Mutating a minibinder against a DUF1697 protein

The target is a DUF1697 domain-containing protein from Carnobacterium.

Target sequence: MESYVVLLRGINVGKNHLLAMSDLKKLLESLNFTQVTTYIRSGNVVMVGKKMDTVALAQEIQLKLSQLAGFLIPIVIYTGSEFKEIVEKNLSIASRLRDDQQLILAYQQEEIVDIEALTLSNDVESGWIVKKAVCMQITGPQLESKLLKDYQKLFKQNDWTLRNWNTSLKLVELIKALDTR

Starting binder sequence: EDDDELFAIFIIDLMREEFAQRRAENGDDEDDDADDEDDEAILEAMKNMDPKLLIYVAKILEQ

Computed backbone of the complex, before any changes:
């Protein structure tokens, strides 16, 4: 058995793109996933299922979920082990953050060929790559981040989903509690 | 223009996570009414931001 993390983008925003977490869980259970646990209404899921290719799995789940919801919901699916590895590589940096700094992680389903060209830093903010994820240390409010704004061109080229550090840590905690035997 | 809309979606998602995490840490429920309060807070924070981005955020939240 394998653990998985599923990240949804753009749900429960405004009045028309609503998805109940109970409906999300019910769909995943109907696809033979177990220990399905959601976290926050932005659509973060951990679950256990058969070992499968995550690209193929994401395509299948995205199709069925979008049909259920009535609008397109981009998703990203990682194995629990890959997600944990990505997040844990940032623990040392996270421990050194100032009070006005935070980490944002951008997750993609498939690696873009030119992602290594994105090593941007300035005196205030920096970005780096861990496997297929882009990690960003920003300073000040998210709305005012030049780094996030500069990276939006990259994020247009693929179905990226962004999460803050606390969400990413919580998902690792939930993955570690799963029974994959 | 489409770039600004996508960026608005990312910002809304990130801000909602921050608000939801504050509620979760205090033992409060995450429900649909909380989203309406968060949407108002997002719009208020954005009033003095880039007018194009604010238009996209308001459009997304009205959908």
């Amino acid at each position: 058995m394998e653990s998985y993390v599923v990240l949804l983008r753009g749900i429960n925003v405004g009045k028309n793109h609503l998805l109940a977490m109970s409906d999300l869980k019910k769909l995943l259970e109907s696809l033979n996933f177990t220990q399905v646990t959601t976290y926050i209404r932005s659509g973060n899921v951990v679950m256990v299922g058969k070992k499968m290719d995550t690209v193929a799995l994401a395509q299948e789940i995205q199709l069925k979920l979008s049909q259920l919801a009535g609008f397109l919901i981009p998703i990203v699916i990682y194995t629990g082990s890959e997600f944990k590895e990505i997040v844990e590589k940032n623990l040392s940096i996270a421990s050194r953050l100032r009070d006005d700094q935070q980490l944002i992680l951008a997750y993609q389903q498939e690696e873009i060929v030119d992602i290594e060209a994105l090593t941007l830093s300035n005196d205030v903010e920096s970005g780096w790559i861990v496997k297929k994820a882009v990690c960003m240390q920003i300073t000040g409010p998210q709305l005012e981040s030049k780094l996030l704004k500069d990276y939006q061109k990259l994020f247009k080229q693929n179905d990226w989903t962004l999460r803050n550090w606390n969400t990413s840590l919580k998902l690792v905690e939930l993955i570690k509690a799963l029974d994959t035997r | 223009e489409d770039d600004d809309e996508l960026f608005a979606i990312f910002i809304i998602d990130l801000m909602r996570e921050e608000f939801a995490q504050r509620r979760a840490e205090n033992g409060d429920d995450e429900d649909d009414d909380a989203d309406d309060e968060d949407d108002e807070a997002i719009l208020e924070a954005m009033k003095n931001m880039d007018p194009k981005l604010l238009i996209y955020v308001a459009k997304i939240l009205e959908q």

Every structure and outcome here comes from computational prediction of the binding interface, not from measurement.

1. Problem: Is L6K+L14T+Q21S+Q63N predicted to strengthen the starting binder's hold on the target? Solution: No, predicted binding weakens, and the mutant has no reliable placement. In the binder's first helix, L6 rests against target K156, L14 nestles among target I104, Q142, L162 and R163, and Q21 hydrogen-bonds to target N164 and T167. Charge repulsion at 6 or shorter side chains at 14 and 21 could be responsible. The starting design remains the parent sequence, the best so far.

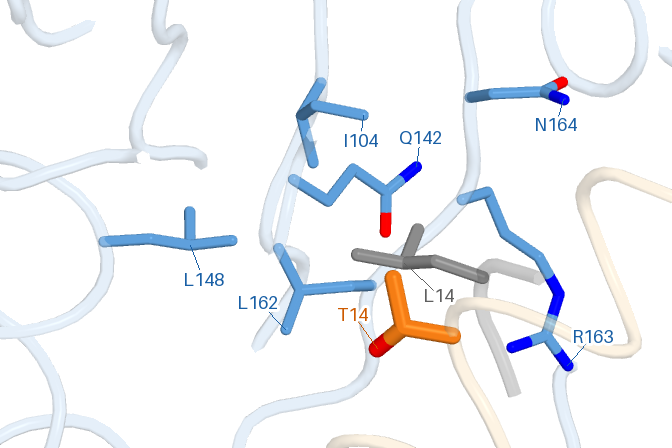
L14T near target I104, Q142, L162 and R163, with the old side chain gray, the new one orange and target residues blue. In every panel, a dashed line is a polar contact in that particular model; the text follows the consensus of the predictions, so the two can differ.

2. Problem: Does F10H+R16S hold the target more tightly in the model? Solution: Seemingly not; its predicted grip stays similar. Histidine keeps phenylalanine's contacts with target R9, W160 and L162 but loses F155. Serine gives up arginine's hydrogen bond to the target N12 backbone, while binder L61 gains a backbone bond to target K15. The parent sequence stands.

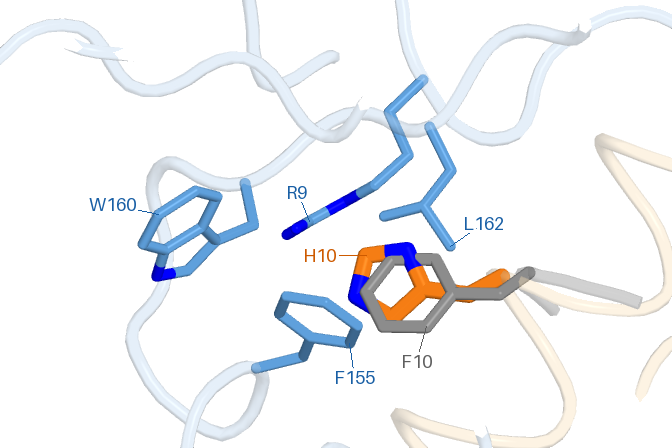
F10H beside target R9, F155, W160 and L162.

3. Problem: Is it correct that D3E+E17Q+E18D+D39L outperforms the parent sequence in predicted binding? Solution: Correct; it does, and becomes the parent sequence. Binder Q17 gives up a salt bridge with target R163 but adds a hydrogen bond to the target L162 backbone. The shorter D18 bonds to target Q142 and N164, which glutamate only grazed. L39, in the second helix, meets hydrophobic target V13, and E3 shifts from target K156 to Q152 and K153. Any of these may contribute.

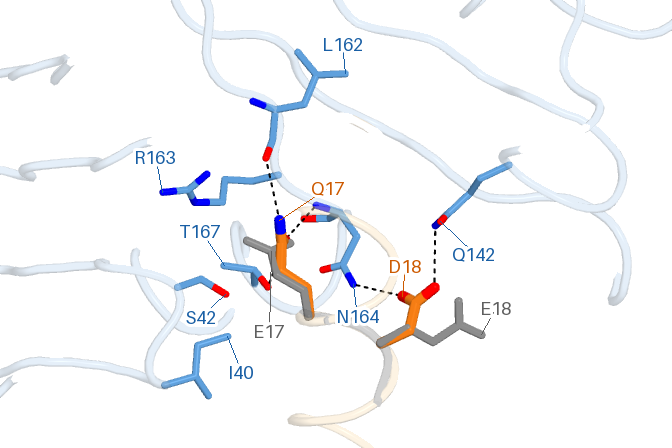
E17Q and E18D near target Q142, L162, R163, N164 and T167.

4. Problem: Could L14Y+R16P+E62G boost predicted binding? Solution: No, it likely reduces binding sharply, and the model cannot settle on a complex. Tyrosine may be too bulky for L14's niche by target I104 and L162, and proline at 16 probably disrupts the first helix. Binder E62 had a backbone bond to target N16. The mutant is discarded.

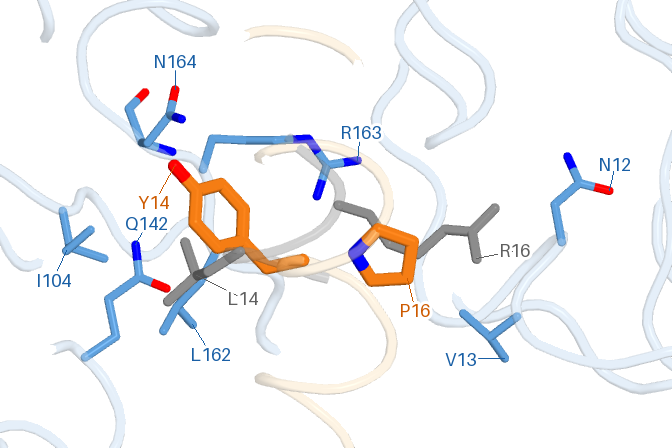
L14Y and R16P laid onto the earlier design's pose, near target N12, V13, I104 and L162.

5. Problem: Would dropping E3R+D13Y mean missing a predicted improvement? Solution: No, drop it; predicted binding declines steeply, with no dependable pose. Binder D13 hydrogen-bonds to the target G10 backbone, a close fit that a large ring may not reproduce. Arginine also reverses the charge at 3, beside target K153, so the cause is uncertain.

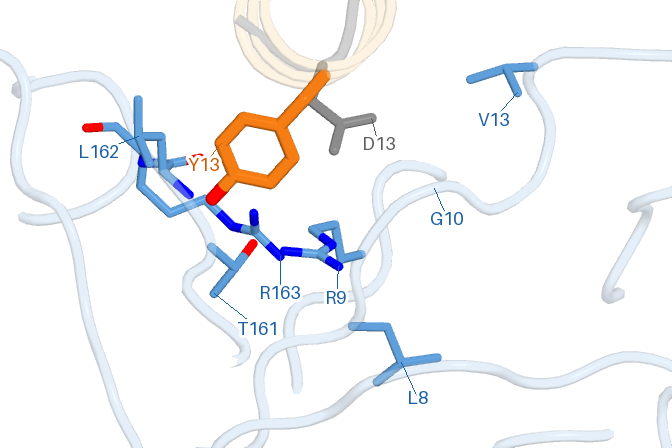
D13Y laid onto the earlier design's pose, near target R9, G10 and V13.

6. Problem: Does R16S+M49H strengthen the modelled hold? Solution: Yes, predicted binding strengthens, and both mutations are kept. Binder M49 simply lay against target L143; histidine also bonds to that residue's backbone and reaches target E144. Serine loses arginine's contacts with target N12 and V13 but removes a positive charge near target R41. R16S also appeared in the neutral mutant 2, which hints at H49 without isolating it.

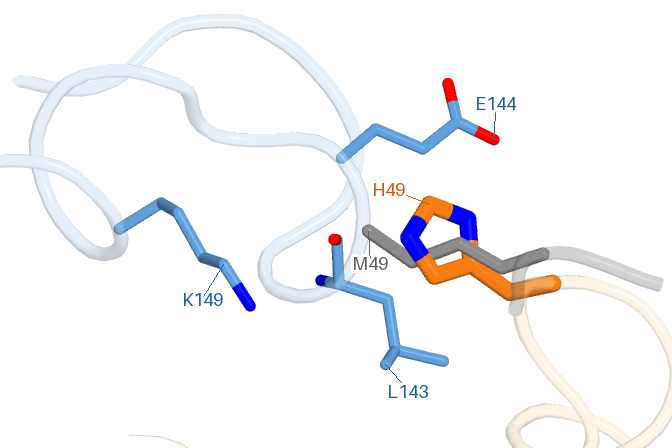
M49H beside target L143, E144 and K149.

7. Problem: Is F7N+D13Q predicted to grip more tightly? Solution: Seemingly not; its modelled grip loosens greatly, and its position becomes uncertain. Binder F7 covers target L143, L148, K149 and Q152, a broad surface that small, polar asparagine probably cannot fill. Glutamine may also disturb D13's bond to target G10. Neither mutation is kept.

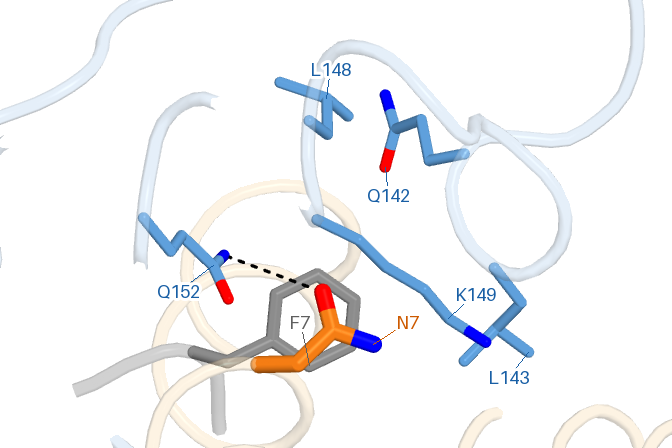
F7N near target L143, L148, K149 and Q152.

8. Problem: Is it correct that F10H+D31T binds better than the parent sequence in the model? Solution: Correct; it is predicted to outperform it and takes its place. Of phenylalanine's partners, target R9, F155, W160 and L162, histidine keeps only L162. Loop position 31 makes no lasting contact before or after. Binder E3 gains a salt bridge with target K156, but the mutated residues' own contacts do not explain the gain.

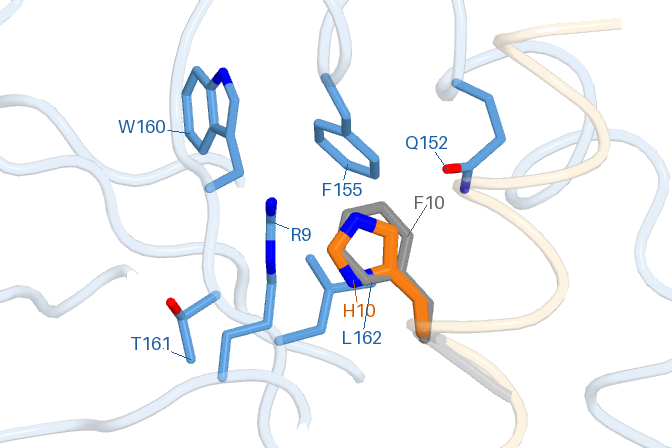
F10H near target R9, F155, W160 and L162.

9. Problem: Could L14E+E30N boost modelled binding? Solution: No, binding likely falls drastically, and no trustworthy complex emerges. Glutamate puts a charge where binder L14 meets hydrophobic target I104 and L162, which is probably costly. Loop residue E30's contacts with target I40 and R41 may suffer too. The parent sequence stays.

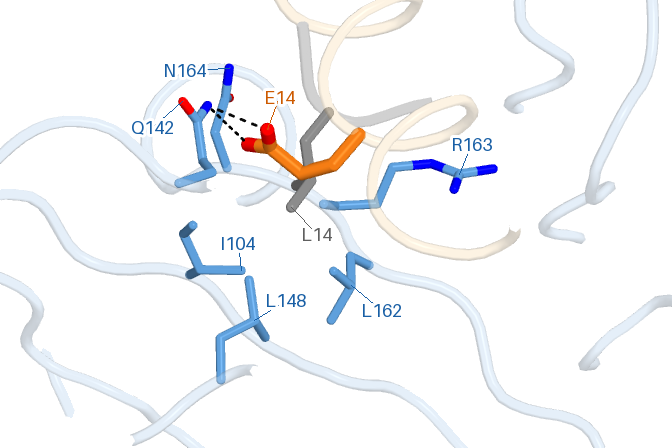
L14E among target I104, Q142, L162 and R163.

10. Problem: Would discarding I12L+L39D mean losing a binder predicted to be better? Solution: No, discard it; computed binding declines. Binder position 12 touches target V13 with either side chain, whereas aspartate at 39 loses leucine's contacts with target V13 and G14. That lost hydrophobic cover is a plausible cause, though binder E3 also loses its salt bridge.

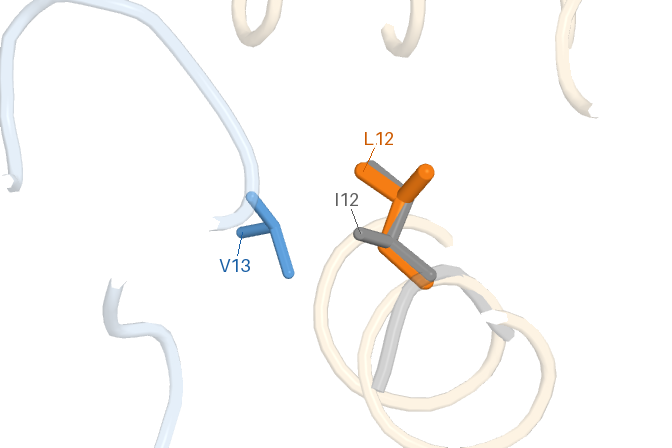
I12L beside target V13.

11. Problem: Is D4E+D18L+H49V+I60Q expected to strengthen binding? Solution: No, predicted binding gets much weaker, so the parent sequence stands. Leucine cannot make binder D18's hydrogen bonds to target Q142 and N164. Valine still touches target L143 and E144 but lacks histidine's bond to the L143 backbone. These polar losses may outweigh binder Q60's new backbone bond to target N16; position 4 stays peripheral.

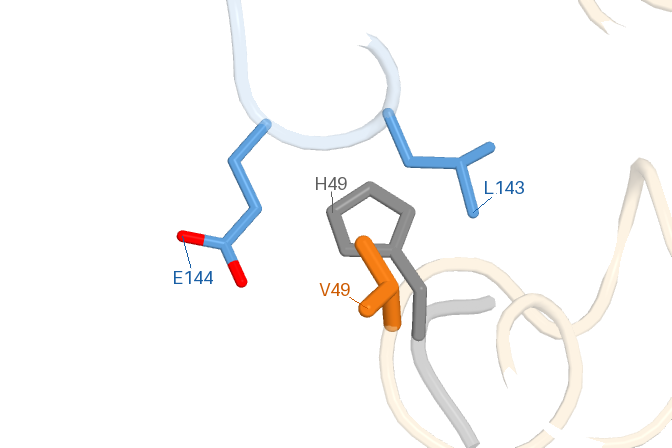
H49V beside target L143 and E144.

12. Problem: Does I11M+M46V hold on more tightly in the model? Solution: Seemingly yes, and it becomes the parent sequence. Flexible methionine at 11 keeps target L143 and exchanges polar Q142 for hydrophobic L148, perhaps a better match. The smaller V46 still reaches target L143, and binder H49 adds contact with target P141 and a hydrogen bond to E144.

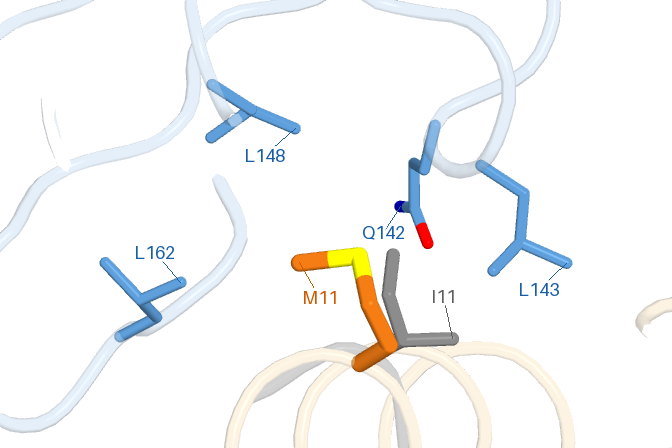
I11M near target Q142, L143 and L148.

13. Problem: Is it correct that E3R+E30Q+I60V+Q63R outperforms the parent sequence in computed binding? Solution: Incorrect; predicted performance is on par, and nothing is carried forward. Binder R3 trades contacts with target K153 and K156 for a backbone bond to Q152. Terminal R63 gains a bond to target H17 but loses one to N16. Positions 30 and 60 contribute little contact either way. Tolerance of E3R here suggests that D13Y drove mutant 5's decline.

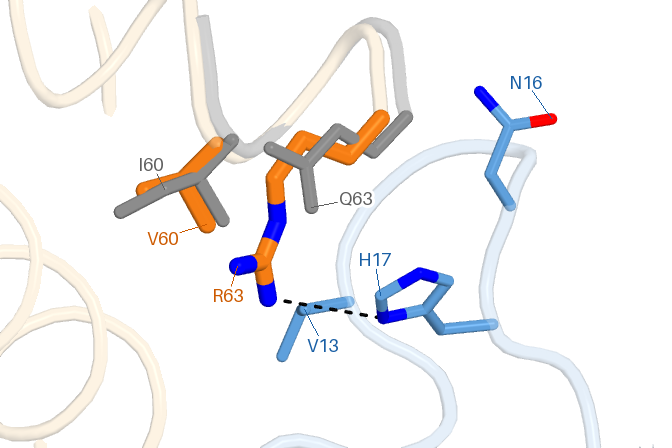
Q63R and I60V near target V13, N16 and H17.

14. Problem: Could H10Q+L14T+D35R raise predicted affinity? Solution: No, it likely lowers it greatly, and the mutant is set aside. Of binder L14's partners, threonine retains only target Q142, and nearby binder Q17 loses its hold on target N164. Arginine at 35 forfeits the salt bridge to target R41. Binder Q10 bonds to the target W160 backbone but leaves R9. The underfilled niche at 14 is a likely contributor.

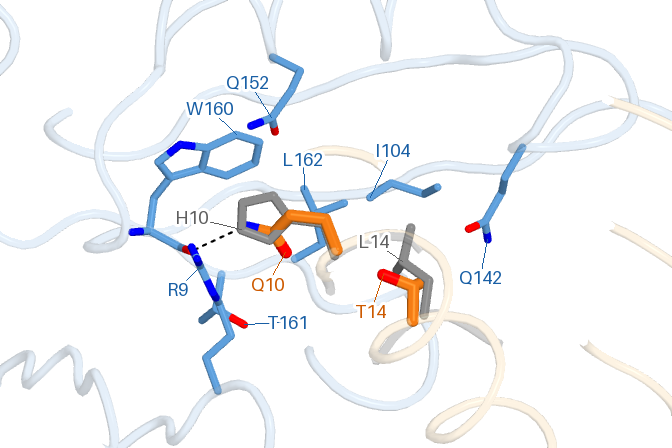
H10Q and L14T near target R9, I104, Q142, W160 and L162.

15. Problem: Would omitting F7W+L39A+E62S mean missing a predicted gain? Solution: No, it is predicted to bind about the same and is left out. Tryptophan keeps target L148 and Q152 and swaps K149 for F155, so another aromatic seems acceptable. Binder L39 only skims the target in this parent sequence, perhaps leaving alanine little to lose. Binder S62 gives up a backbone bond to target N16.

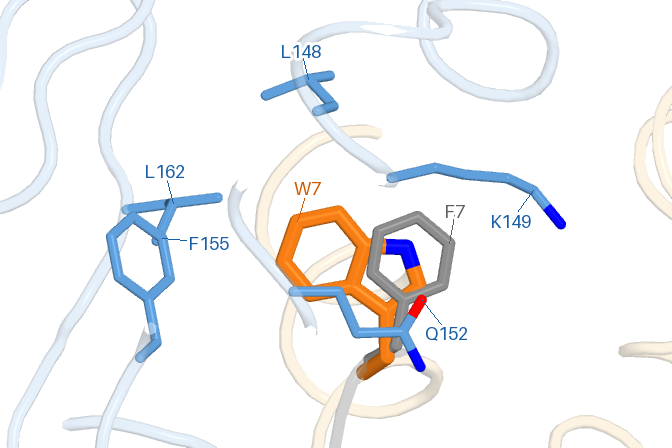
F7W near target L148, K149, Q152 and F155.

16. Problem: Does M15Q+D35M+L61M strengthen predicted binding? Solution: Yes, it does, and all three mutations are kept. Binder Q15 preserves methionine's contact with target L143 and adds a hydrogen bond to target Q142. Binder M35 replaces the salt bridge to target R41 with close contact against N12 and R41, so that bridge appears dispensable. In the third helix, M61 keeps its backbone bond to target K15 but leaves V13 and G14, while binder L39 and I60 settle against V13. No single mutation can take the credit.

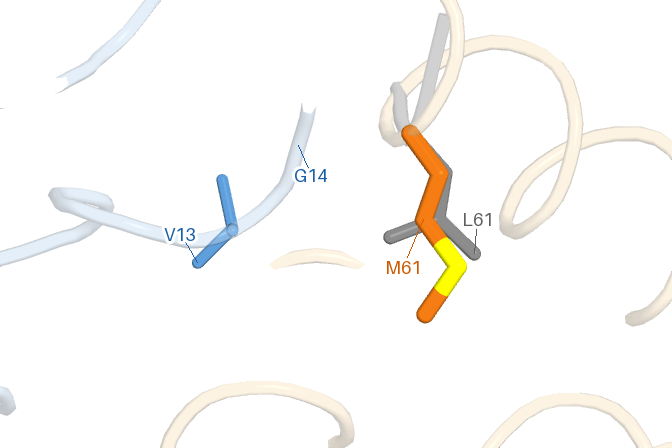
L61M beside target V13 and G14.

17. Problem: Is D4E+A45L+D50N predicted to hold on more tightly? Solution: Seemingly not; its modelled grip stays similar, and the parent sequence remains. Binder E4 loses aspartate's hydrogen bond to target Q152, and L45, like alanine, only brushes target L143. Binder N50 exchanges a salt bridge with target K149 for a bond to the L143 backbone, possibly an even trade.

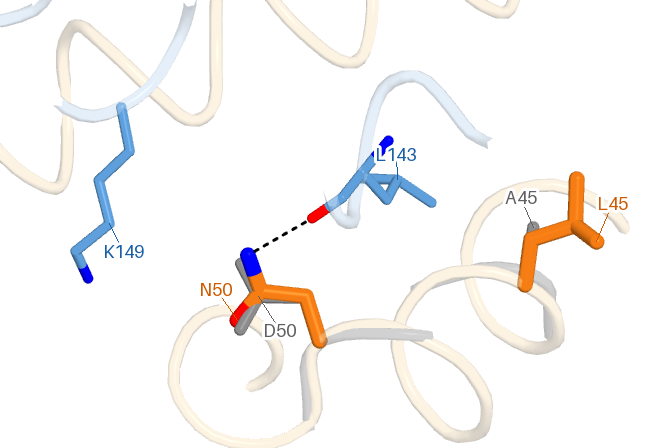
D50N and A45L near target L143 and K149.

The best design is mutant 16, which is predicted to bind far better than the start and has a confidently modelled interface.

Final binder sequence: EDEDELFAIHMIDLQSQDFAQRRAENGDDETDDAMDEDLEAILEAVKNHDPKLLIYVAKIMEQ

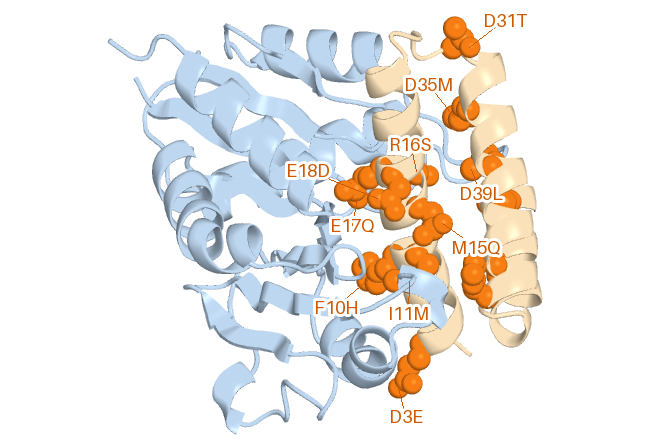
The final complex, with the target pale blue, the binder pale orange and side chains that differ from the start as orange spheres.

The predictions favor a first helix with a hydrophobic core: an aromatic at 7 against target L148 and Q152, methionine at 11 by target L143 and L148, and leucine at 14 by target I104 and L162. Around it they favor hydrogen-bonding side chains: D13 for the target G10 backbone, and Q15, Q17, D18 and Q21 for target Q142, N164 and T167. Histidine works at 10, and H49 suits target L143 and E144. Nonpolar residues at 12 and 39 cover target V13, while the binder's tail bonds to target K15 and N16.

The predictions argue against replacing L14 or D13, putting a small polar residue at 7 or proline in the first helix, returning aspartate to 39, or making 18 and 49 hydrophobic together. Because every mutant combines mutations, these preferences remain inferences.